A binder for this site on a bacterial glycosyltransferase faced a mixed chemical problem. The surface set aliphatic and aromatic side chains beside hydroxyls, histidines and exposed loop backbone. Covering nonpolar groups is generally favorable, whereas covering polar ones strips away their water, a cost that new hydrogen bonds must repay.

Target sequence: LPQTQVLPEVDLVITHGGNNTVTESLFFGKPMVVLPIFWDQHDNARRIDETGFGIRLDTYSHGAEELRGAIAGLLDDGALADRLARVSRRLQAAPGTERAADLIERAAGG

Starting minibinder, 70 residues: PSPPARRRAARRRRRLSRRDVRHLLRILRDMMELGLPPEIMRAYIAEVEEDDPEAAARFRRILRRYLAAQ

The predicted pose of the binder on its target:
């Protein structure tokens, strides 16, 4: 199944931070656990963590309990859910093809 | 309204190292142990497919076996 058909059905996204997935996750209002592998994914992971839209974990050294804690923290955060819903509504109303980095910063500023 | 159009760069598709694939598979198995909904795991694998379709195919077979055993 294409990712765009699956994402509306999830309550959170576990991702390695690819530009498409980050953009789509914000578009659909989904919190993220980000486990970066490559240079640009590290930048995305940092920005997502700094803005609070998700949690960055170390791809190579995190433990299963650390993953559980991140998931629970994101799913239990009602203020974050409201913030992401507002971001999602704004993005869906304003068509555009922004770079993921720029989209993250704009979402946080609004 | 549709999500932003997907961007595909011809040179961004790189095969994952064996180390990377091993760690990504461990993450998938952790999700299974945590009992996460299958759709979260499917979305995760769909992203892996963007970088390494062969690894994603392996992960899908593992997920199918896991779900069949539930």
């Amino acid at each position: 199944l294409p990712q765009t058909q699956v994402l509306p059905e999830v309550d959170l996204v576990i991702t390695h931070g690819g530009n498409n997935t980050v953009t789509e996750s914000l578009f659909f209002g989904k919190p993220m656990v980000v486990l970066p592998i490559f240079w640009d994914q590290h930048d995305n992971a940092r920005r997502i963590d700094e803005t609070g839209f998700g949690i960055r974990l170390d791809t190579y050294s995190h433990g299963a309990e650390e993953l559980r804690g991140a998931i629970a923290g994101l799913l239990d955060d009602g203020a974050l859910a409201d913030r992401l819903a507002r971001v999602s509504r704004r993005l869906q109303a304003a068509p555009g093809t922004e770079r993921a980095a720029d989209l993250i910063e704009r979402a946080a500023g609004g | 309204p549709s999500p932003p159009a997907r961007r595909r760069a011809a040179r961004r598709r790189r095969r994952l190292s064996r180390r990377d694939v091993r760690h990504l598979l461990r993450i998938l198995r952790d999700m299974m142990e945590l009992g996460l909904p299958p759709e979260i795991m499917r979305a995760y694998i769909a992203e892996v497919e963007e970088d390494d379709p062969e690894a994603a195919a392996r992960f899908r077979r593992i997920l199918r076996r896991y779900l069949a055993a539930q």

Nothing was assayed; all structures and effects on binding were predicted by a model.

In the starting design, the binder's first helix ran past target Tyr60, His62, Ala64 and Leu67, while its second lay along target Val6, Val10, Ile14 and His16. Each variant was built on, and compared with, the best design so far, called the reference. Target residues are labeled as such below; all others belong to the binder.

## Variant 1: Arg26Met + Glu47Phe

Arg26Met + Glu47Phe read as a large loss in predicted affinity. In the second helix, Glu47 had hydrogen-bonded to target Thr15 and Thr21 and to the backbone of target His16 and Gly18. Phenylalanine reached target Leu7 and Val13 but could form none of those bonds. In the first helix, Met26 gave up arginine's bond to the backbone of target His62. Lost hydrogen bonding probably outweighed new contacts elsewhere, though the two mutations were not separated.

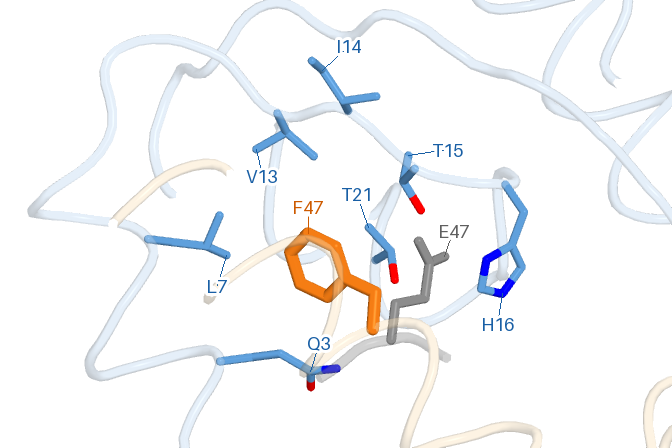
Glu47Phe, with the old side chain gray, the new one orange, and target residues including Leu7, Thr15 and Thr21 blue. Throughout, dashed lines are the polar contacts of just the one model drawn; the text goes by what most predictions agree on, which may be fewer bonds.

## Variant 2: Arg19Tyr

The Arg19Tyr variant was expected to bind more strongly than the reference, and replaced it. Both side chains, near the start of the first helix, rested against target Tyr60. With the partner unchanged, a reasonable inference is that an aromatic ring suited it better than a flexible, charged chain.

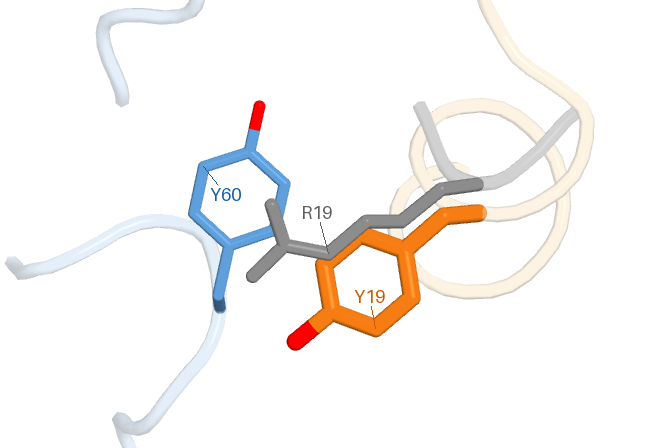
Arg19Tyr beside target Tyr60.

## Variant 3: Tyr19Ile + Asp30Gly + Leu34Asp

Tyr19Ile + Asp30Gly + Leu34Asp led to a steep predicted fall in affinity. These first-helix positions had met target Tyr60, Ala64, and the Leu67 and Arg68 pair, respectively; afterward the binder could not be placed reliably. Removing a ring, loosening the helix with glycine and putting charge against a leucine could each have contributed.

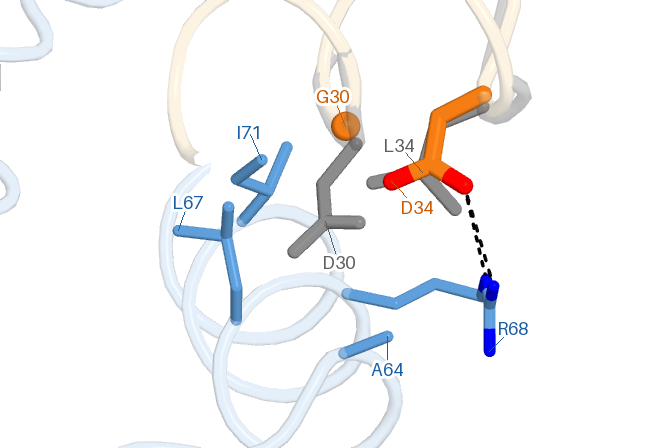
Leu34Asp and Asp30Gly with target Ala64, Leu67, Arg68 and Ile71.

## Variant 4: Glu47Lys

Modeled engagement of the target waned sharply with Glu47Lys. No dependable bound arrangement emerged. Glutamate's carboxylate could accept hydrogen bonds from the target's threonine hydroxyls and backbone amides, and lysine, a longer, positively charged donor, presumably could not take over that role.

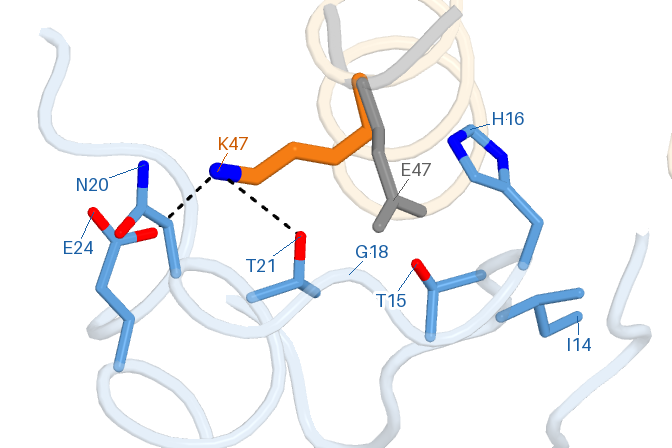
Glu47Lys among target Thr15, His16, Gly18 and Thr21.

## Variant 5: Glu47Leu

In summary, Glu47Leu was a major predicted setback. The binder's position on the target again became uncertain. Leucine is roughly as large as glutamate but its side chain cannot bond to target Thr15 or Thr21, suggesting that filling this space was not enough.

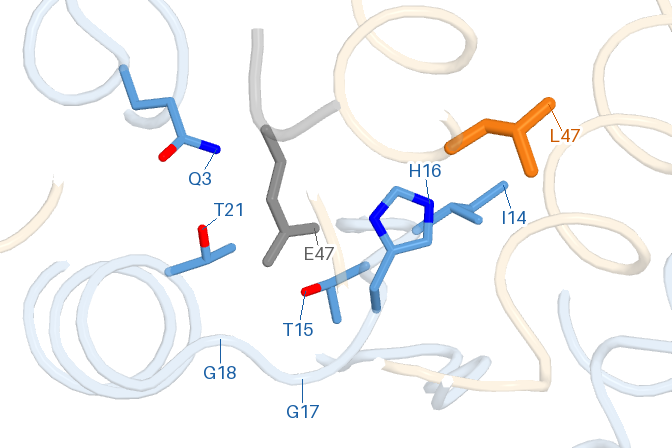
Glu47Leu laid onto the earlier design's pose, near target Thr15, His16 and Thr21.

## Variant 6: Arg26Glu + Leu36Glu

The computed verdict on Arg26Glu + Leu36Glu was a large loss of affinity. Position 26 lost its bond to the backbone of target His62, and contacts made by Pro1 and Pro3 disappeared. Glu36, in the loop between the first two helices, still lay against target Ile71. A carboxylate is likely a poor partner for that hydrocarbon, but its share of the loss was not isolated.

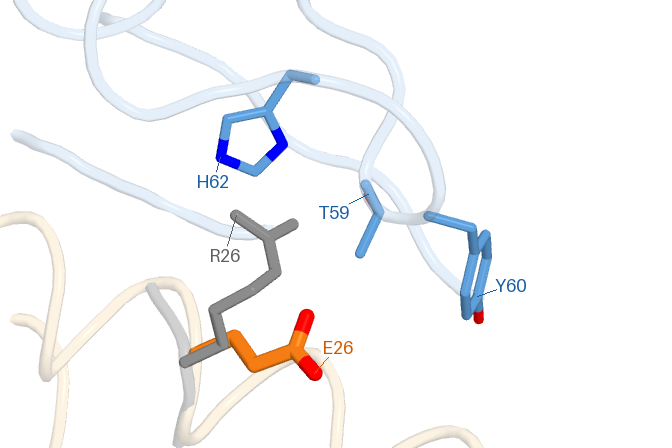
Arg26Glu near target Thr59, Tyr60 and His62.

## Variant 7: Ile27Gln

For Ile27Gln, expected binding was on par with the reference, which was retained. Midway along the first helix, glutamine preserved isoleucine's contacts with target Leu35 and His62 and added a hydrogen bond to the backbone of target Thr59. That bond may only have repaid the cost of desolvating the amide.

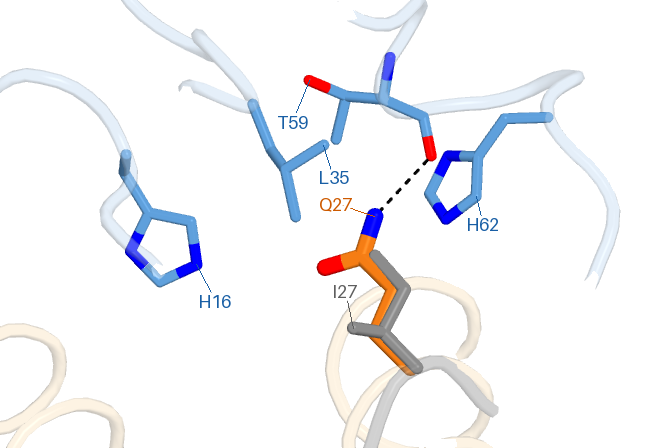
Ile27Gln with target Leu35, Thr59 and His62.

## Variant 8: Asp51Asn + Leu67Glu

Asp51Asn + Leu67Glu gave a predicted affinity gain, and both mutations were carried forward. Position 51, in the second helix, leaned on target Phe38 before and after, while position 67, in the third, had no persistent target partner in either form. A neutral amide may be easier to hold beside a phenyl ring, but the contacts did not reveal which mutation helped.

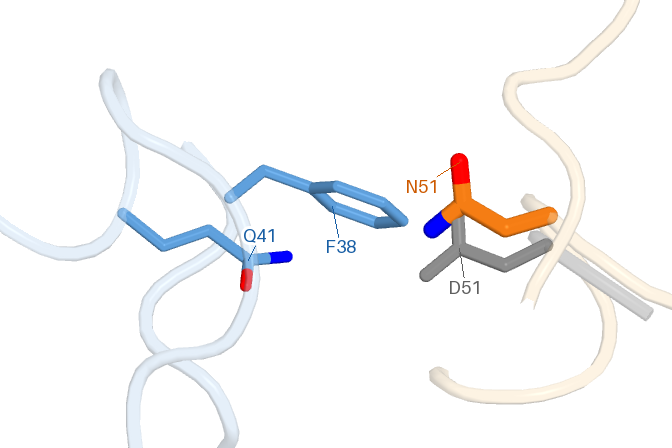
Asp51Asn beside target Phe38 and Gln41.

## Variant 9: Ile27Asn + Glu33Arg

With Ile27Asn + Glu33Arg, predicted engagement weakened. Asn27 still touched target Leu35 but exchanged packing against target His62 for a hydrogen bond. Elsewhere, Leu16 lost target Phe38, and Arg26 lost a bond to the backbone of target Thr59. Position 33, also in the first helix, made no lasting contact either way. Asparagine may have been too short to pack as isoleucine and glutamine did, although the charge reversal could also have mattered.

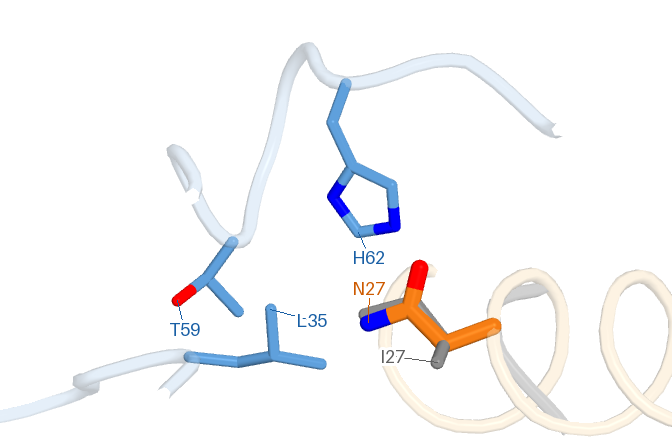
Ile27Asn with target Leu35, Thr59 and His62.

## Variant 10: Arg26Lys

Arg26Lys amounted to a neutral change in the model and was not adopted. Arginine had bonded to the backbone of target Thr59 and His62, whereas lysine only grazed the histidine. Those bonds therefore seemed dispensable, at least while the positive charge remained.

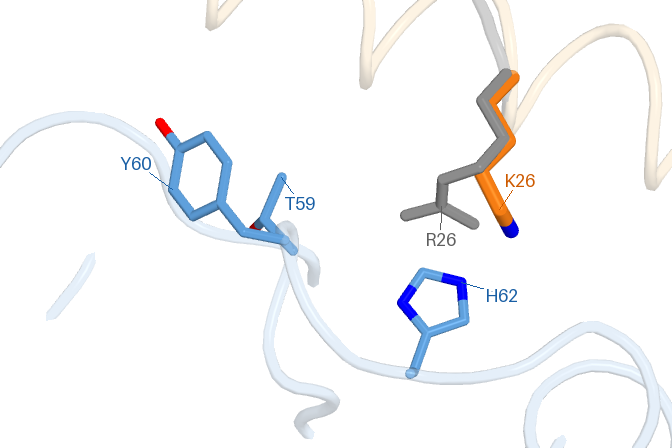
Arg26Lys near target Thr59, Tyr60 and His62.

## Variant 11: Leu16Ile

Leu16Ile read as a loss in predicted affinity. From the loop preceding the first helix, leucine had covered target Ile37 and Phe38; its isomer merely brushed the phenylalanine. Asp20 picked up target Ile37, but Pro3 and Pro4 lost their hold on target Phe27. Since hydrophobicity hardly changed, the position of the branch was the likely cause.

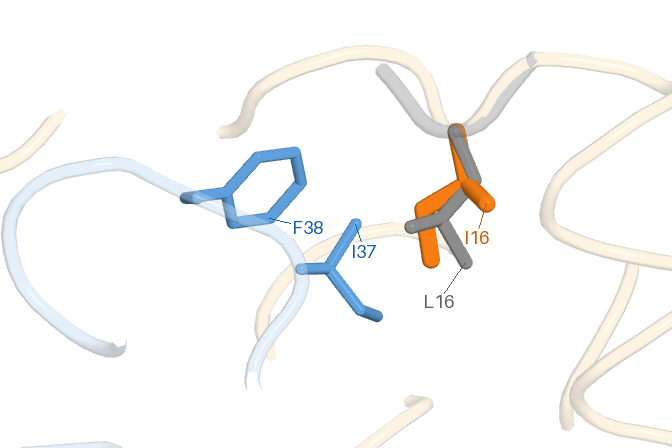
Leu16Ile beside target Ile37 and Phe38.

## Variant 12: Asp30Val

Binding by the Asp30Val variant was expected to be far weaker than the reference's. Aspartate had sat against target Ala64, and with valine the model found no convincing way to seat the binder. Branching close to the backbone may have crowded this spot, but the original contact alone did not explain so large an effect.

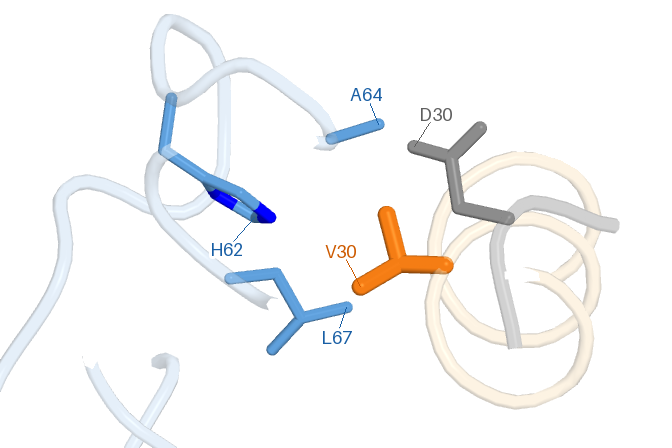
Asp30Val laid onto the earlier design's pose, with target His62, Ala64 and Leu67.

## Variant 13: Pro4Gln + Arg14Ile + Glu47Asp

Pro4Gln + Arg14Ile + Glu47Asp brought a predicted drop in affinity. In the N-terminal loop regions, position 4 let go of target Phe27 and Gly96, and position 14 lost both target Phe38 and a salt bridge to target Asp40. Asp47 kept the bonds to target Thr15, Thr21 and the His16 backbone but missed target Gly18, presumably through shorter reach. Any of these losses could have outweighed a new bond from Tyr44 to target His16.

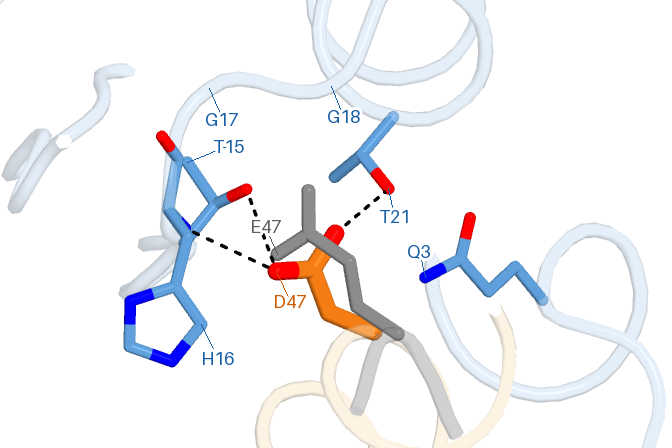
Glu47Asp among target Thr15, His16, Gly18 and Thr21.

## Variant 14: Tyr44Ile + Glu47Asp + Glu50Asp

Computed engagement fell steeply for Tyr44Ile + Glu47Asp + Glu50Asp, all in the second helix. Ile44 kept tyrosine's partners, target Ile14 and His16, and added target Thr15. Asp47 again missed target Gly18, and Asp50 lost faint contacts with target Gln3 and Asn20. The shorter carboxylates and the missing ring were plausible causes that could not be disentangled.

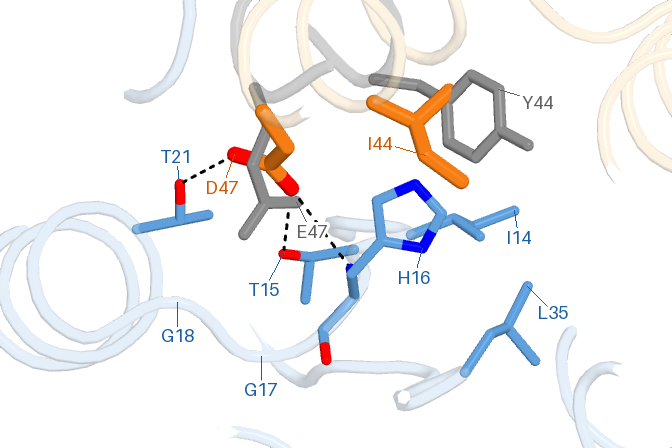
Glu47Asp and Tyr44Ile with target Ile14, Thr15, His16, Gly18 and Thr21.

## Variant 15: Tyr19Arg + Asp30Leu

Overall, Tyr19Arg + Asp30Leu was a predicted setback. Arg19 stayed against target Tyr60, and Leu30 kept target Ala64 while extending to target Leu67. Undoing the favorable Arg19Tyr mutation could account for the decline; whatever leucine contributed, its added nonpolar contact did not compensate.

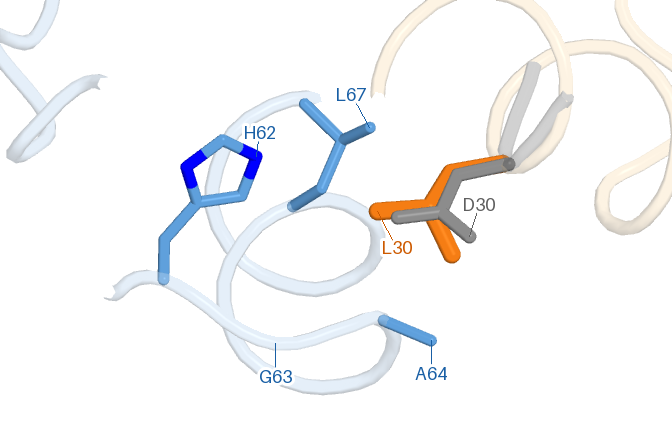
Asp30Leu near target His62, Ala64 and Leu67.

## Variant 16: Glu47Tyr

The model's verdict on Glu47Tyr was a probable loss of affinity. Tyrosine lay against target Gln3 and Thr21 and hydrogen-bonded to target Glu24, but glutamate's network vanished, as did the contact between Tyr44 and target His16. The substitute bond may explain why tyrosine fared less badly than leucine or lysine.

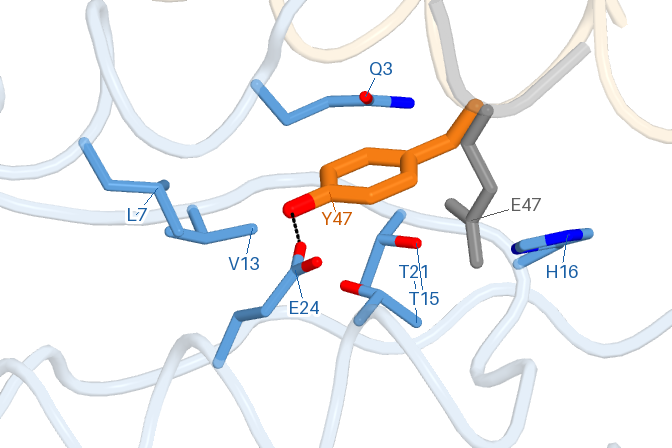
Glu47Tyr with target Gln3, His16, Thr21 and Glu24.

## Variant 17: Glu39Ala + Ala43Val + Val48Ile

For Glu39Ala + Ala43Val + Val48Ile, binding was expected to be stronger, and all three second-helix mutations entered the reference. Val43 settled against target Val6 and Leu7, which alanine had only skimmed. Ala39 removed a charged side chain from target Val10, leaving light contact, and Ile48 met target His16 as valine had. A better nonpolar match was a plausible explanation, though no single mutation could be credited.

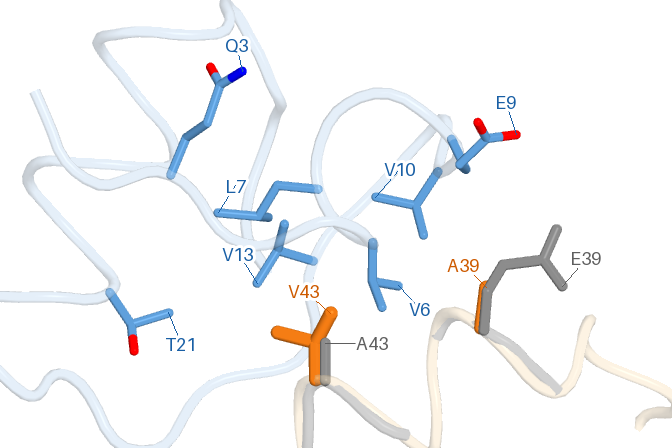
Ala43Val and Glu39Ala facing target Val6, Leu7 and Val10.

## Variant 18: Glu50Asp

Glu50Asp yielded predicted parity in affinity, so glutamate stayed. The shorter side chain gave up a glancing contact with target Asn20, while target His16 lost a hydrogen bond from Glu47 and its contact with Ile48. These particular interactions apparently carried little weight.

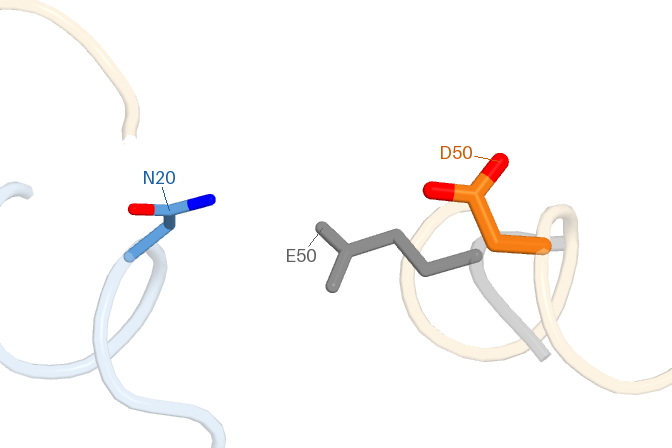
Glu50Asp near target Asn20.

## The resulting design and the target's preferences

The best design was variant 17, which carried Arg19Tyr + Glu39Ala + Ala43Val + Val48Ile + Asp51Asn + Leu67Glu. It was predicted to bind far better than the starting design, with a confidently modeled interface.

Final sequence: PSPPARRRAARRRRRLSRYDVRHLLRILRDMMELGLPPAIMRVYIAEIEENDPEAAARFRRILRRYEAAQ

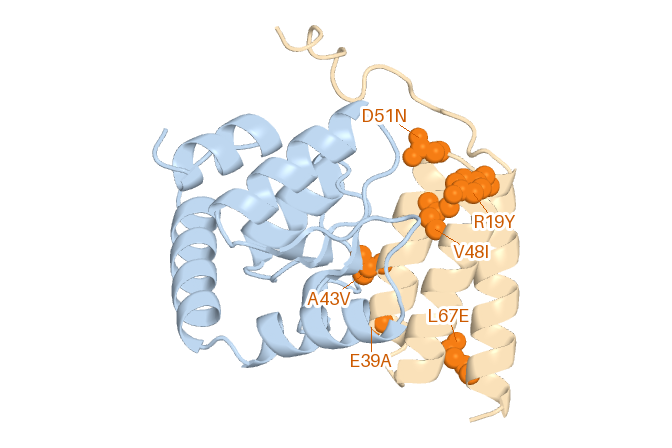
The whole final complex, with the target pale blue, the binder pale orange, and side chains that differ from the start as orange spheres.

The predictions favored a polar anchor within a broad, largely nonpolar face. The anchor was Glu47, whose carboxylate reached target Thr15, His16, Gly18 and Thr21. They also favored tyrosine at position 19 against target Tyr60, and leucine at 16 over target Ile37 and Phe38. Leu24, Met31, Leu34, Leu36, Ile40 and Tyr44 supplied further packing, although none was tested alone. Small nonpolar residues at 39 and 43, isoleucine at 48 and a neutral amide at 51 were favored as parts of combinations. Position 27 accepted isoleucine or glutamine, 26 either arginine or lysine, and 50 either acid.

The predictions argued against replacing Glu47 with a cationic, aliphatic or aromatic residue, and against isoleucine at 16 or valine at 30. Less directly, because other mutations accompanied them, they also disfavored shortening Glu47 to aspartate and placing acids at 34 or 36, opposite the target's nonpolar Leu67 and Ile71.